User: The target is a DUF433 domain-containing protein from bacteria, and the binder is a 70-residue minibinder.
Target sequence: MNLHDYFEFINDTQIRIKGHRIYIDDVLEEYLRYKSPEELLYRFRTLNLEKIHAVILYYEANREEVEAYLLRVRQYREEAYQKWLATEGSSPRIVELRQRLKKYRQKLIAEGKRLLEPLEPL
Starting binder: MDRFFSKDSAKRQLSKFSPEARKEFYKVLKEIFDLDEDLENDSVFDNIKDDEIFIVKELIDIIKEAYGIQ

Folding the sequences together gives this model.
Amino acid sequence: MNLHDYFEFINDTQIRIKGHRIYIDDVLEEYLRYKSPEELLYRFRTLNLEKIHAVILYYEANREEVEAYLLRVRQYREEAYQKWLATEGSSPRIVELRQRLKKYRQKLIAEGKRLLEPLEPL
Amino acid sequence: MDRFFSKDSAKRQLSKFSPEARKEFYKVLKEIFDLDEDLENDSVFDNIKDDEIFIVKELIDIIKEAYGIQ
Repeated sequence: MNLHDYFEFINDTQIRIKGHRIYIDDVLEEYLRYKSPEELLYRFRTLNLEKIHAVILYYEANREEVEAYLLRVRQYREEAYQKWLATEGSSPRIVELRQRLKKYRQKLIAEGKRLLEPLEPL
Repeated sequence: MDRFFSKDSAKRQLSKFSPEARKEFYKVLKEIFDLDEDLENDSVFDNIKDDEIFIVKELIDIIKEAYGIQ
């Protein structure tokens, strides 16, 4: 079995582990936060060490390509959020809920929490 | 659009929270959505509509920033 046999390459934002509903970005997000393979097993209980090491090896052997993939996934998630905001964001219900969130954010700032404005992508 | 943000995505993000941050999340979520749920657990998400799930994302992001969670 070669390394590509562990994965389904569905499209530019979806590389999935065969037989699972787990995408490599889910696993790599934790790996890049220095989680050990044993901690990854705990987090992703349907996986095994062979599959976890396959994801890690794929990343380490193809860092530039996989980092570009991870960026695309992040961008597509942000695009989905912005699309939702552009379509549902004017509904009276969503406007009300977002106003309640703004009040909560202001309460945290008044309590001394340091909340930063969202940074623009570079 | 379950792939890009969903109730499962939210639950995965909450697993990174300390007990204190998680308790804050459920308290504020119930206040924002006017929920009467007595339990601080995943069943609270049964009261969140699909077109409201990004409100949950926004709350998670606020708490991550306030608590220094990556």
What does the target's site look like?

Reply: It is mostly helical. Target residues Tyr81, Trp84, Ile94, Leu97, Leu101 and Tyr104 offer nonpolar and aromatic surface, with many arginines around them, including Arg33, Arg43, Arg93, Arg98, Arg100 and Arg105. Acidic Asp26 and Glu88 also lie within the site. The structures, like every change in binding, are computed predictions, not measurements.

User: Trial 1 is p.Ser15Lys/p.Phe54Gly/p.Glu65Gln, in the binder's first and last helices. How does it do?

Reply: The set is predicted to be harmless, with no real gain, so the starting design remains the best design so far. Ser15 hydrogen-bonds to target Arg43, and Lys15 settles against nothing. Phe54 covers Ala80, Tyr81 and Trp84, while Gly54 only grazes Trp84. Gln65 loses Glu65's salt bridge with Arg105 but keeps Leu115, Leu116 and a side-chain hydrogen bond to Leu116's backbone. That fits glutamine being polar but uncharged. The contacts don't show why the losses cost so little.

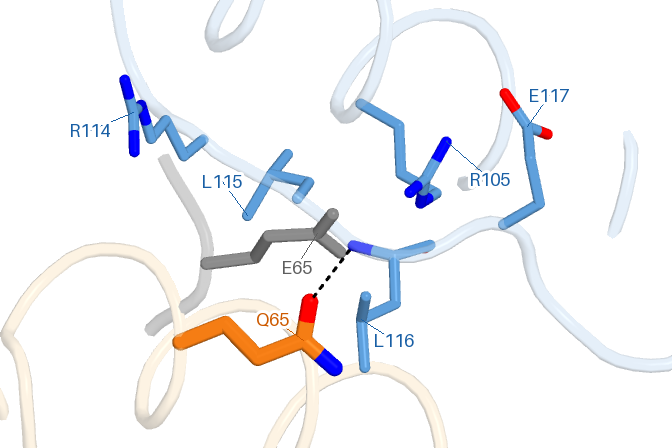
p.Glu65Gln, with the old side chain in gray, the new one in orange, and target residues Arg105, Leu115 and Leu116 among those in blue. The close-ups each come from a single predicted structure, whose polar contacts are dashed; the text counts only contacts that most of the models share.

User: Trial 2 is p.Arg3Glu/p.Gln70Asn, one substitution near each end of the chain. Does it change binding?

Reply: Predicted affinity is about level, and neither substitution is kept. Arg3 pairs with target Asp25, rests against Tyr23 and hydrogen-bonds through its side chain to Thr13's backbone. Glu3 loses all of this, probably because its negative charge is unsuited to Asp25. Asn70 merely grazes Arg33, losing the hydrogen bond that Gln70's backbone makes there.

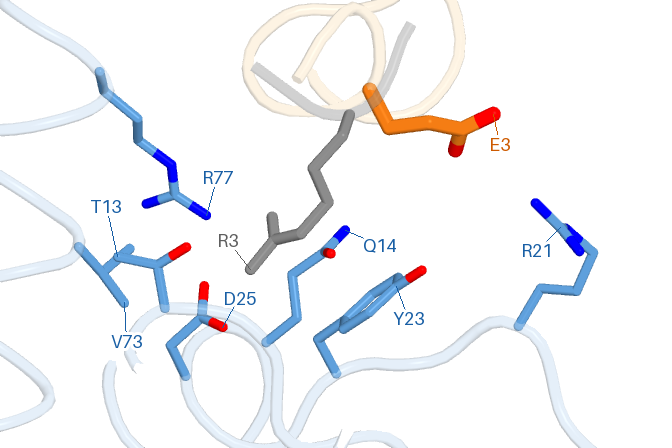
p.Arg3Glu, shown with target residues including Thr13, Tyr23, Asp25 and Arg77.

User: What about trial 3, p.Val28Phe/p.Glu52Met, on the second and last helices?

Reply: It is predicted to weaken binding, so the best design so far is unchanged. Phe28 keeps Val28's contact with target Tyr104 and adds Leu108. Met52 gives up Glu52's salt bridge with Arg93 and its contact with Leu97, touching Ile94 instead. An uncharged side chain cannot pair with Arg93, which may explain part of the loss, but the two substitutions are not separated.

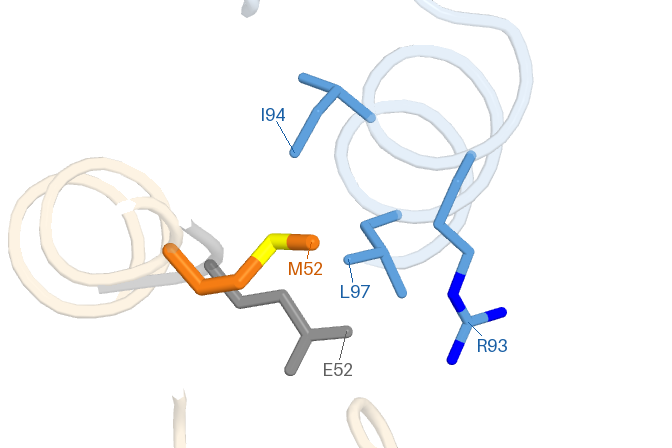
p.Glu52Met, shown with target residues Arg93, Ile94 and Leu97.

User: Trial 4 returns to the start of the chain with p.Arg3Lys/p.Arg12Asn. Better or worse?

Reply: Neither, as far as the predictions can tell; the best design so far stays. Lys3 keeps the positive charge but none of Arg3's contacts with Thr13, Tyr23 and Asp25. Arg12 brushes target Asp26 and Arg43, and Asn12 brushes only Asp26. The contacts alone don't explain the even result.

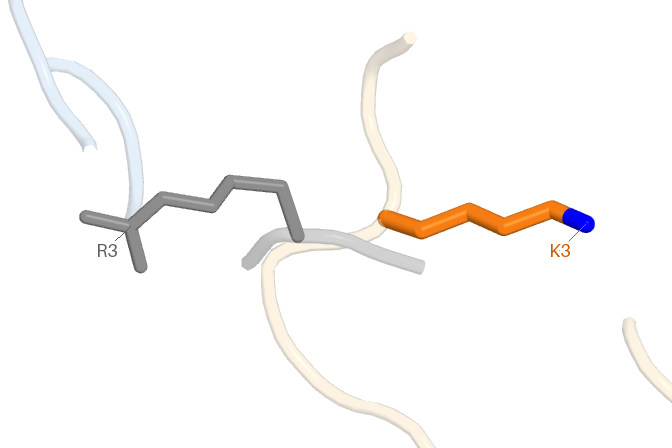
p.Arg3Lys, with the old binder laid onto the new pose and no target residue close enough to be drawn.

User: Trial 5 is p.Glu58Pro/p.Ile63Val, both within the last helix. What happens?

Reply: The pair is predicted to be harmful and is dropped. Glu58 forms a salt bridge with target Arg98, hydrogen-bonds to Tyr81 and lies against Tyr81 and Leu101. Pro58 retains only Leu101. Position 63 hardly changes, since isoleucine and valine both just graze Tyr104. Proline offers neither a charge for Arg98 nor much surface to make up for it, a likely contributor to the loss.

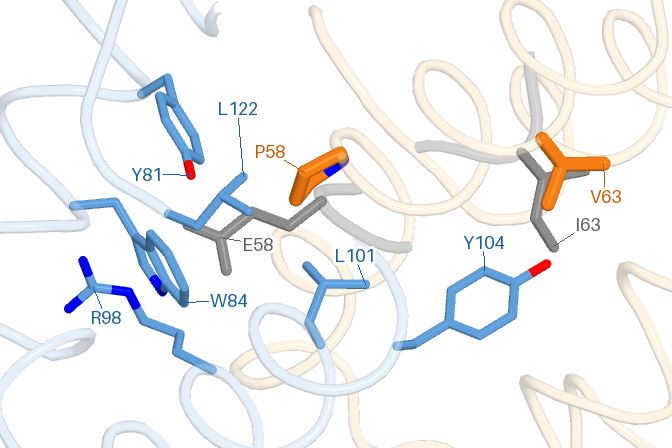
p.Glu58Pro/p.Ile63Val, shown with target residues including Tyr81, Arg98, Leu101 and Tyr104.

User: And trial 6, p.Arg12Gln/p.Phe54Val/p.Glu65Asn?

Reply: A predicted loss, so nothing is carried forward. Gln12 no longer reaches the target. Val54 keeps Trp84 but not Ala80 or Tyr81, and Asn65 only skims Leu116, without Glu65's salt bridge to Arg105. Ile55 also loses Trp84, and Glu58 its packing against Tyr81. The smaller side chains may thin the interface together; no single one can be blamed.

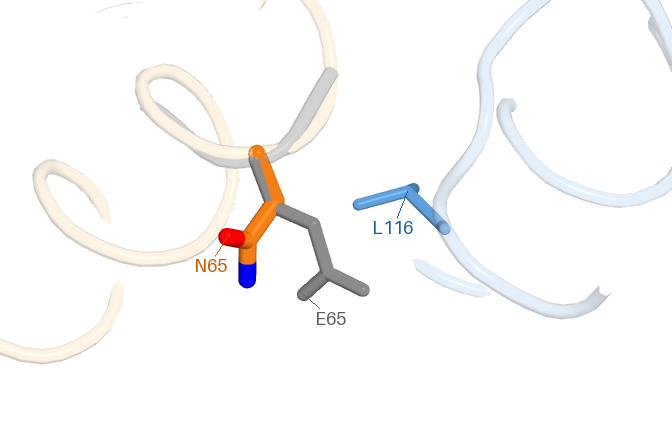
p.Glu65Asn, with the old binder laid onto the new pose and target residue Leu116 drawn.

User: Trial 7 is p.Ile32Gln/p.Ile55Lys/p.Glu58Trp, on the second and last helices. How does that fare?

Reply: It is predicted to be severely harmful, and the binder takes a different pose. Ile32 rests against target Arg100 and Leu101, and Ile55 covers Trp84, Ile94, Leu97, Arg98 and Leu101. In the new pose, Gln32 and Lys55 each meet only Trp84, while Trp58 lies against Trp84, Glu88, Gly89 and Ile94. Polar and charged groups probably suit this largely nonpolar patch poorly, though the three substitutions share the blame. The best design so far stands.

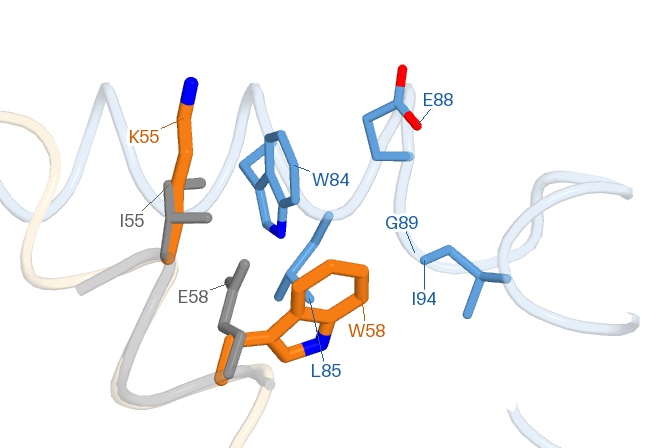
p.Ile55Lys/p.Glu58Trp, with the old binder laid onto the new pose and target residues including Trp84, Glu88 and Ile94.

User: Does trial 8, p.Lys57Arg/p.Glu65Asn, improve the last helix?

Reply: No clear change in affinity is predicted, and the best design so far is retained. Lys57 makes no lasting contact, whereas Arg57 forms a salt bridge with target Glu78 and lies along Tyr81. Asn65 still meets Leu115 and Leu116 but loses the charge pairing with Arg105 and the hydrogen bond to Leu116's backbone. The new charge pair may offset the lost one.

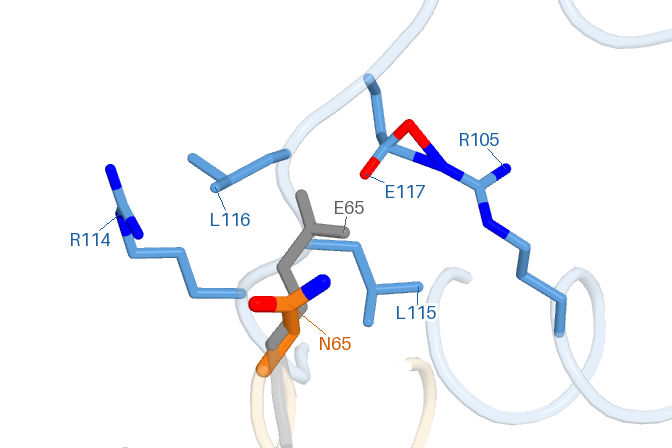
p.Glu65Asn, shown with target residues including Arg105, Leu115 and Leu116.

User: Trial 9 is p.Glu31Asp/p.Asp51Ser/p.Phe54Val. What is predicted?

Reply: The set is predicted to be neutral, so it is not adopted. Asp31 grazes target Arg100 just as Glu31 does. Ser51 keeps the backbone hydrogen bond to Trp84 and the contact with Glu88, but removes Asp51's negative charge from beside that glutamate. Val54 holds on to Tyr81 and Trp84 and loses Ala80. Relief of the repulsion at Glu88 may balance the smaller side chain at 54.

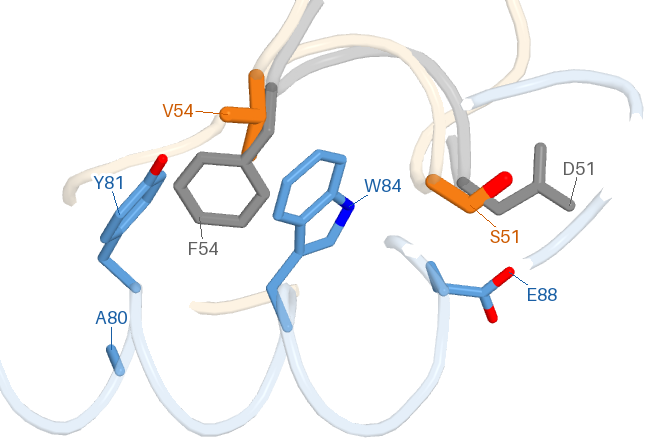
p.Asp51Ser/p.Phe54Val, shown with target residues Ala80, Tyr81, Trp84 and Glu88.

User: Trial 10 makes three positions more nonpolar or smaller: p.Asp34Phe/p.Ile55Val/p.Glu58Leu. Does it help?

Reply: Predicted binding is essentially unchanged, and the substitutions are left out. Phe34 lies against target Arg100 where Asp34 forms a salt bridge. Val55 keeps Trp84, Leu97 and Leu101 but loses Ile94 and Arg98. Leu58 gives up the polar links to Tyr81 and Arg98, yet still covers Tyr81 and Leu101 and adds Glu120 and Leu122. That extra packing may make up for the lost polar contacts.

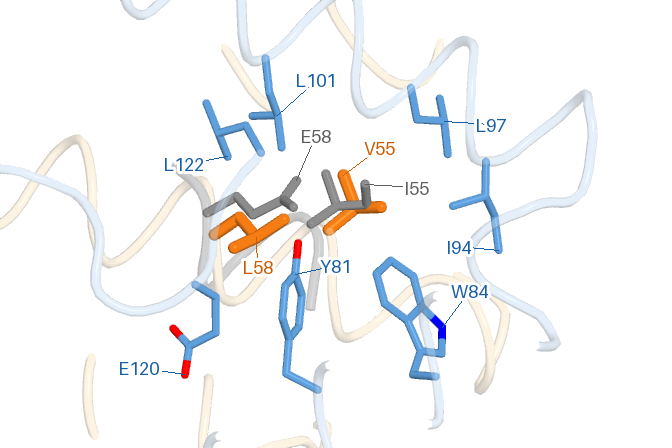
p.Ile55Val/p.Glu58Leu, shown with target residues including Tyr81, Trp84, Leu101 and Leu122.

User: How about trial 11, p.Asp36Pro/p.Glu65Lys?

Reply: It is predicted to be harmless but no improvement, so the best design so far holds. Position 36, in a loop, is away from the target with either residue. Lys65 just grazes Leu115, having lost the salt bridge with Arg105 and the contacts with Leu116. A positive charge is a poor match for Arg105, so the contacts do not explain why the loss goes unpunished.

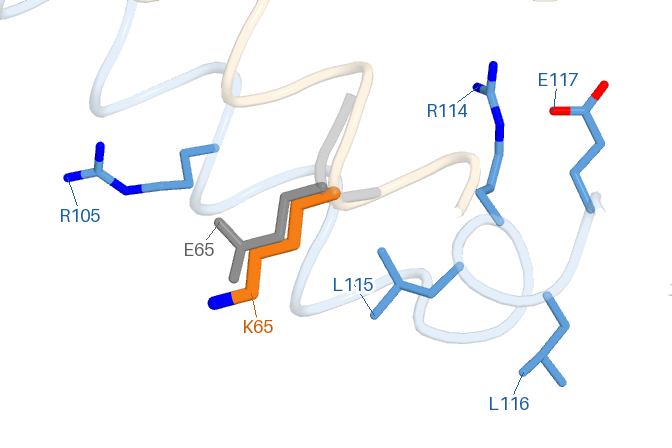
p.Glu65Lys, shown with target residues including Arg105, Leu115 and Leu116.

User: Trial 12 is p.Lys16Gly/p.Asp51Asn, on the first and last helices. What does it do?

Reply: It is predicted to strengthen binding, and both substitutions are carried forward in a new best design so far. Lys16 pairs with target Glu30 but sits near positively charged Arg33; Gly16 only brushes Tyr42 and Arg43. Asn51 preserves the backbone hydrogen bond to Trp84 and the contact with Glu88, without Asp51's negative charge. Easing two like-charge encounters is a plausible reason, but the trial cannot divide the credit.

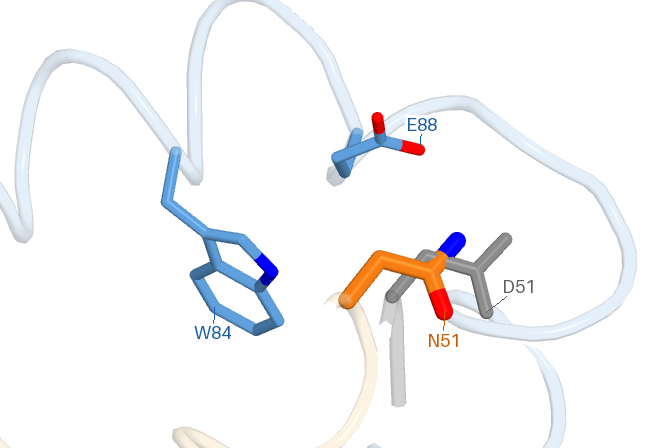
p.Asp51Asn, shown with target residues Trp84 and Glu88.

User: Building on that, trial 13 is p.Arg3Leu/p.Arg12Ser/p.Glu58Lys. Is it a further gain?

Reply: No, predicted affinity decreases, and the set is rejected. Leu3 loses Arg3's contacts, including the salt bridge with target Asp25. In this background Arg12 pairs with Asp26; Ser12 instead hydrogen-bonds through its side chain to the backbones of Arg21 and Ile22. Lys58 finds Glu120 and Leu122 but loses the polar links to Tyr81 and Arg98. Its positive charge is probably unwelcome near Arg98, though the other two substitutions may matter as well.

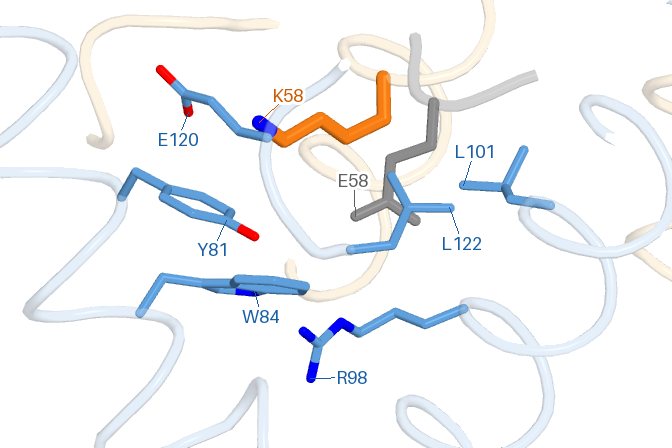
p.Glu58Lys, shown with target residues including Tyr81, Arg98, Leu101 and Glu120.

User: Trial 14 is p.Ser9Arg/p.Glu65Gln. Which way does it go?

Reply: It comes out level in the predictions, leaving the best design so far as it was. Ser9 has no lasting contact, while Arg9 forms salt bridges with target Asp26 and Glu29, though near positively charged Arg77. Gln65 retains Leu116 but loses Leu115, the salt bridge with Arg105 and the hydrogen bond to Leu116's backbone. Charge pairs gained at one end may cancel contacts lost at the other.

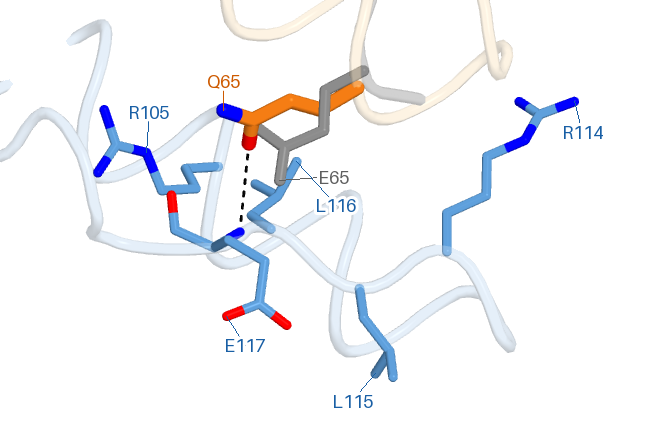
p.Glu65Gln, shown with target residues including Arg105, Leu115 and Leu116.

User: What does trial 15, p.Phe4Trp/p.Val28Leu/p.Glu52Leu, do?

Reply: It is predicted to be harmful, so none of it is kept. Trp4 still meets target Arg77 and Ala80 but loses Tyr76. Leu28 keeps Tyr104. Leu52 trades the salt bridge with Arg93 and the contact with Leu97 for Ile94, much as Met52 does. Again, a nonpolar side chain leaves Arg93 without its charge partner, a possible cause that the other substitutions keep from being certain.

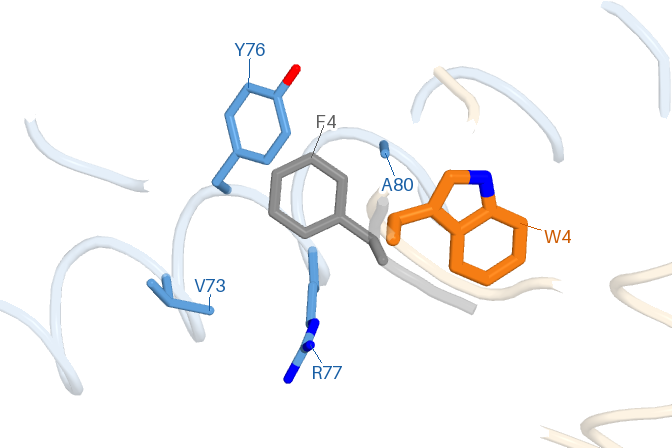
p.Phe4Trp, shown with target residues Val73, Tyr76, Arg77 and Ala80.

User: And trial 16, p.Ser15Leu/p.Ile55Val/p.Ile63Met?

Reply: This one is predicted to be helpful, and all three substitutions join the best design so far. Leu15 lies against target Tyr42 and Arg43, replacing a backbone hydrogen bond from Ser15 to Tyr42. Val55 keeps Trp84, Ile94 and Leu97 but gives up Arg98 and Leu101. Met63 rests firmly against Tyr104, which Ile63 only grazes. Larger nonpolar side chains at 15 and 63 may account for the gain, but the three are not tested apart.

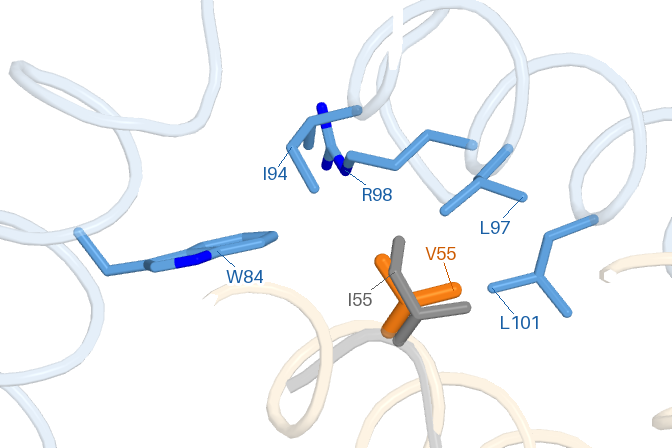
p.Ile55Val, shown with target residues Trp84, Ile94, Leu97, Arg98 and Leu101.

User: Where does that leave the design overall?

Reply: The overall best carries p.Ser15Leu/p.Lys16Gly/p.Asp51Asn/p.Ile55Val/p.Ile63Met, and it is predicted to bind better than the start, with a confidently modelled interface.
Final binder: MDRFFSKDSAKRQLLGFSPEARKEFYKVLKEIFDLDEDLENDSVFDNIKDNEIFVVKELIDIMKEAYGIQ

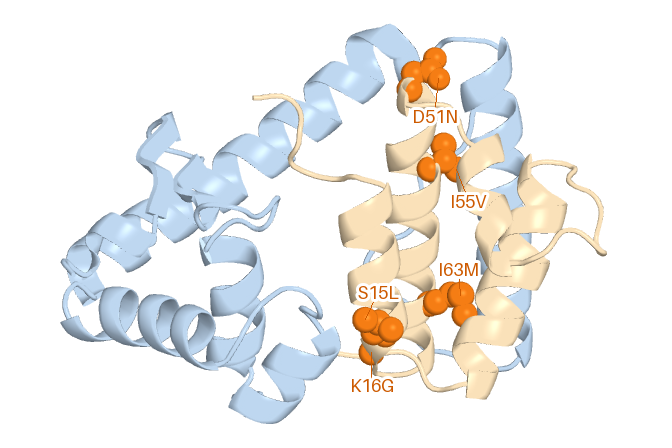
The whole final complex, with the target in pale blue, the binder in pale orange, and the side chains that differ from the start as orange spheres.

User: So what does this target want from a binder?

Reply: The predictions favor a last helix that carries most of the interface. Positions 55, 59 and 62 call for nonpolar side chains against Trp84, Leu97, Leu101 and Tyr104. Valine serves at 55, while lysine there appears only in the severely harmful set. Phe54 covers Ala80, Tyr81 and Trp84, though smaller residues are sometimes tolerated.

Acids look useful at 52, facing Arg93, and at 58, facing Arg98 and Tyr81. Both nonpolar replacements at 52 come in losing sets, each alongside a change at 28. At 58, proline, lysine and tryptophan also come in losing sets, but leucine comes in a neutral one. Position 51 favors a neutral polar residue beside Glu88, and position 65 tolerates several polar or charged ones.

On the second helix, Ile32 suits the nonpolar surface near Leu97 and Leu101. On the first, leucine at 15 and glycine at 16 belong to winning sets, as does methionine at 63 on the last. What to avoid, with the doubt that combined substitutions leave, is a positive charge near Arg33 or Arg98, a negative one beside Glu88, and polar groups buried against the nonpolar patch.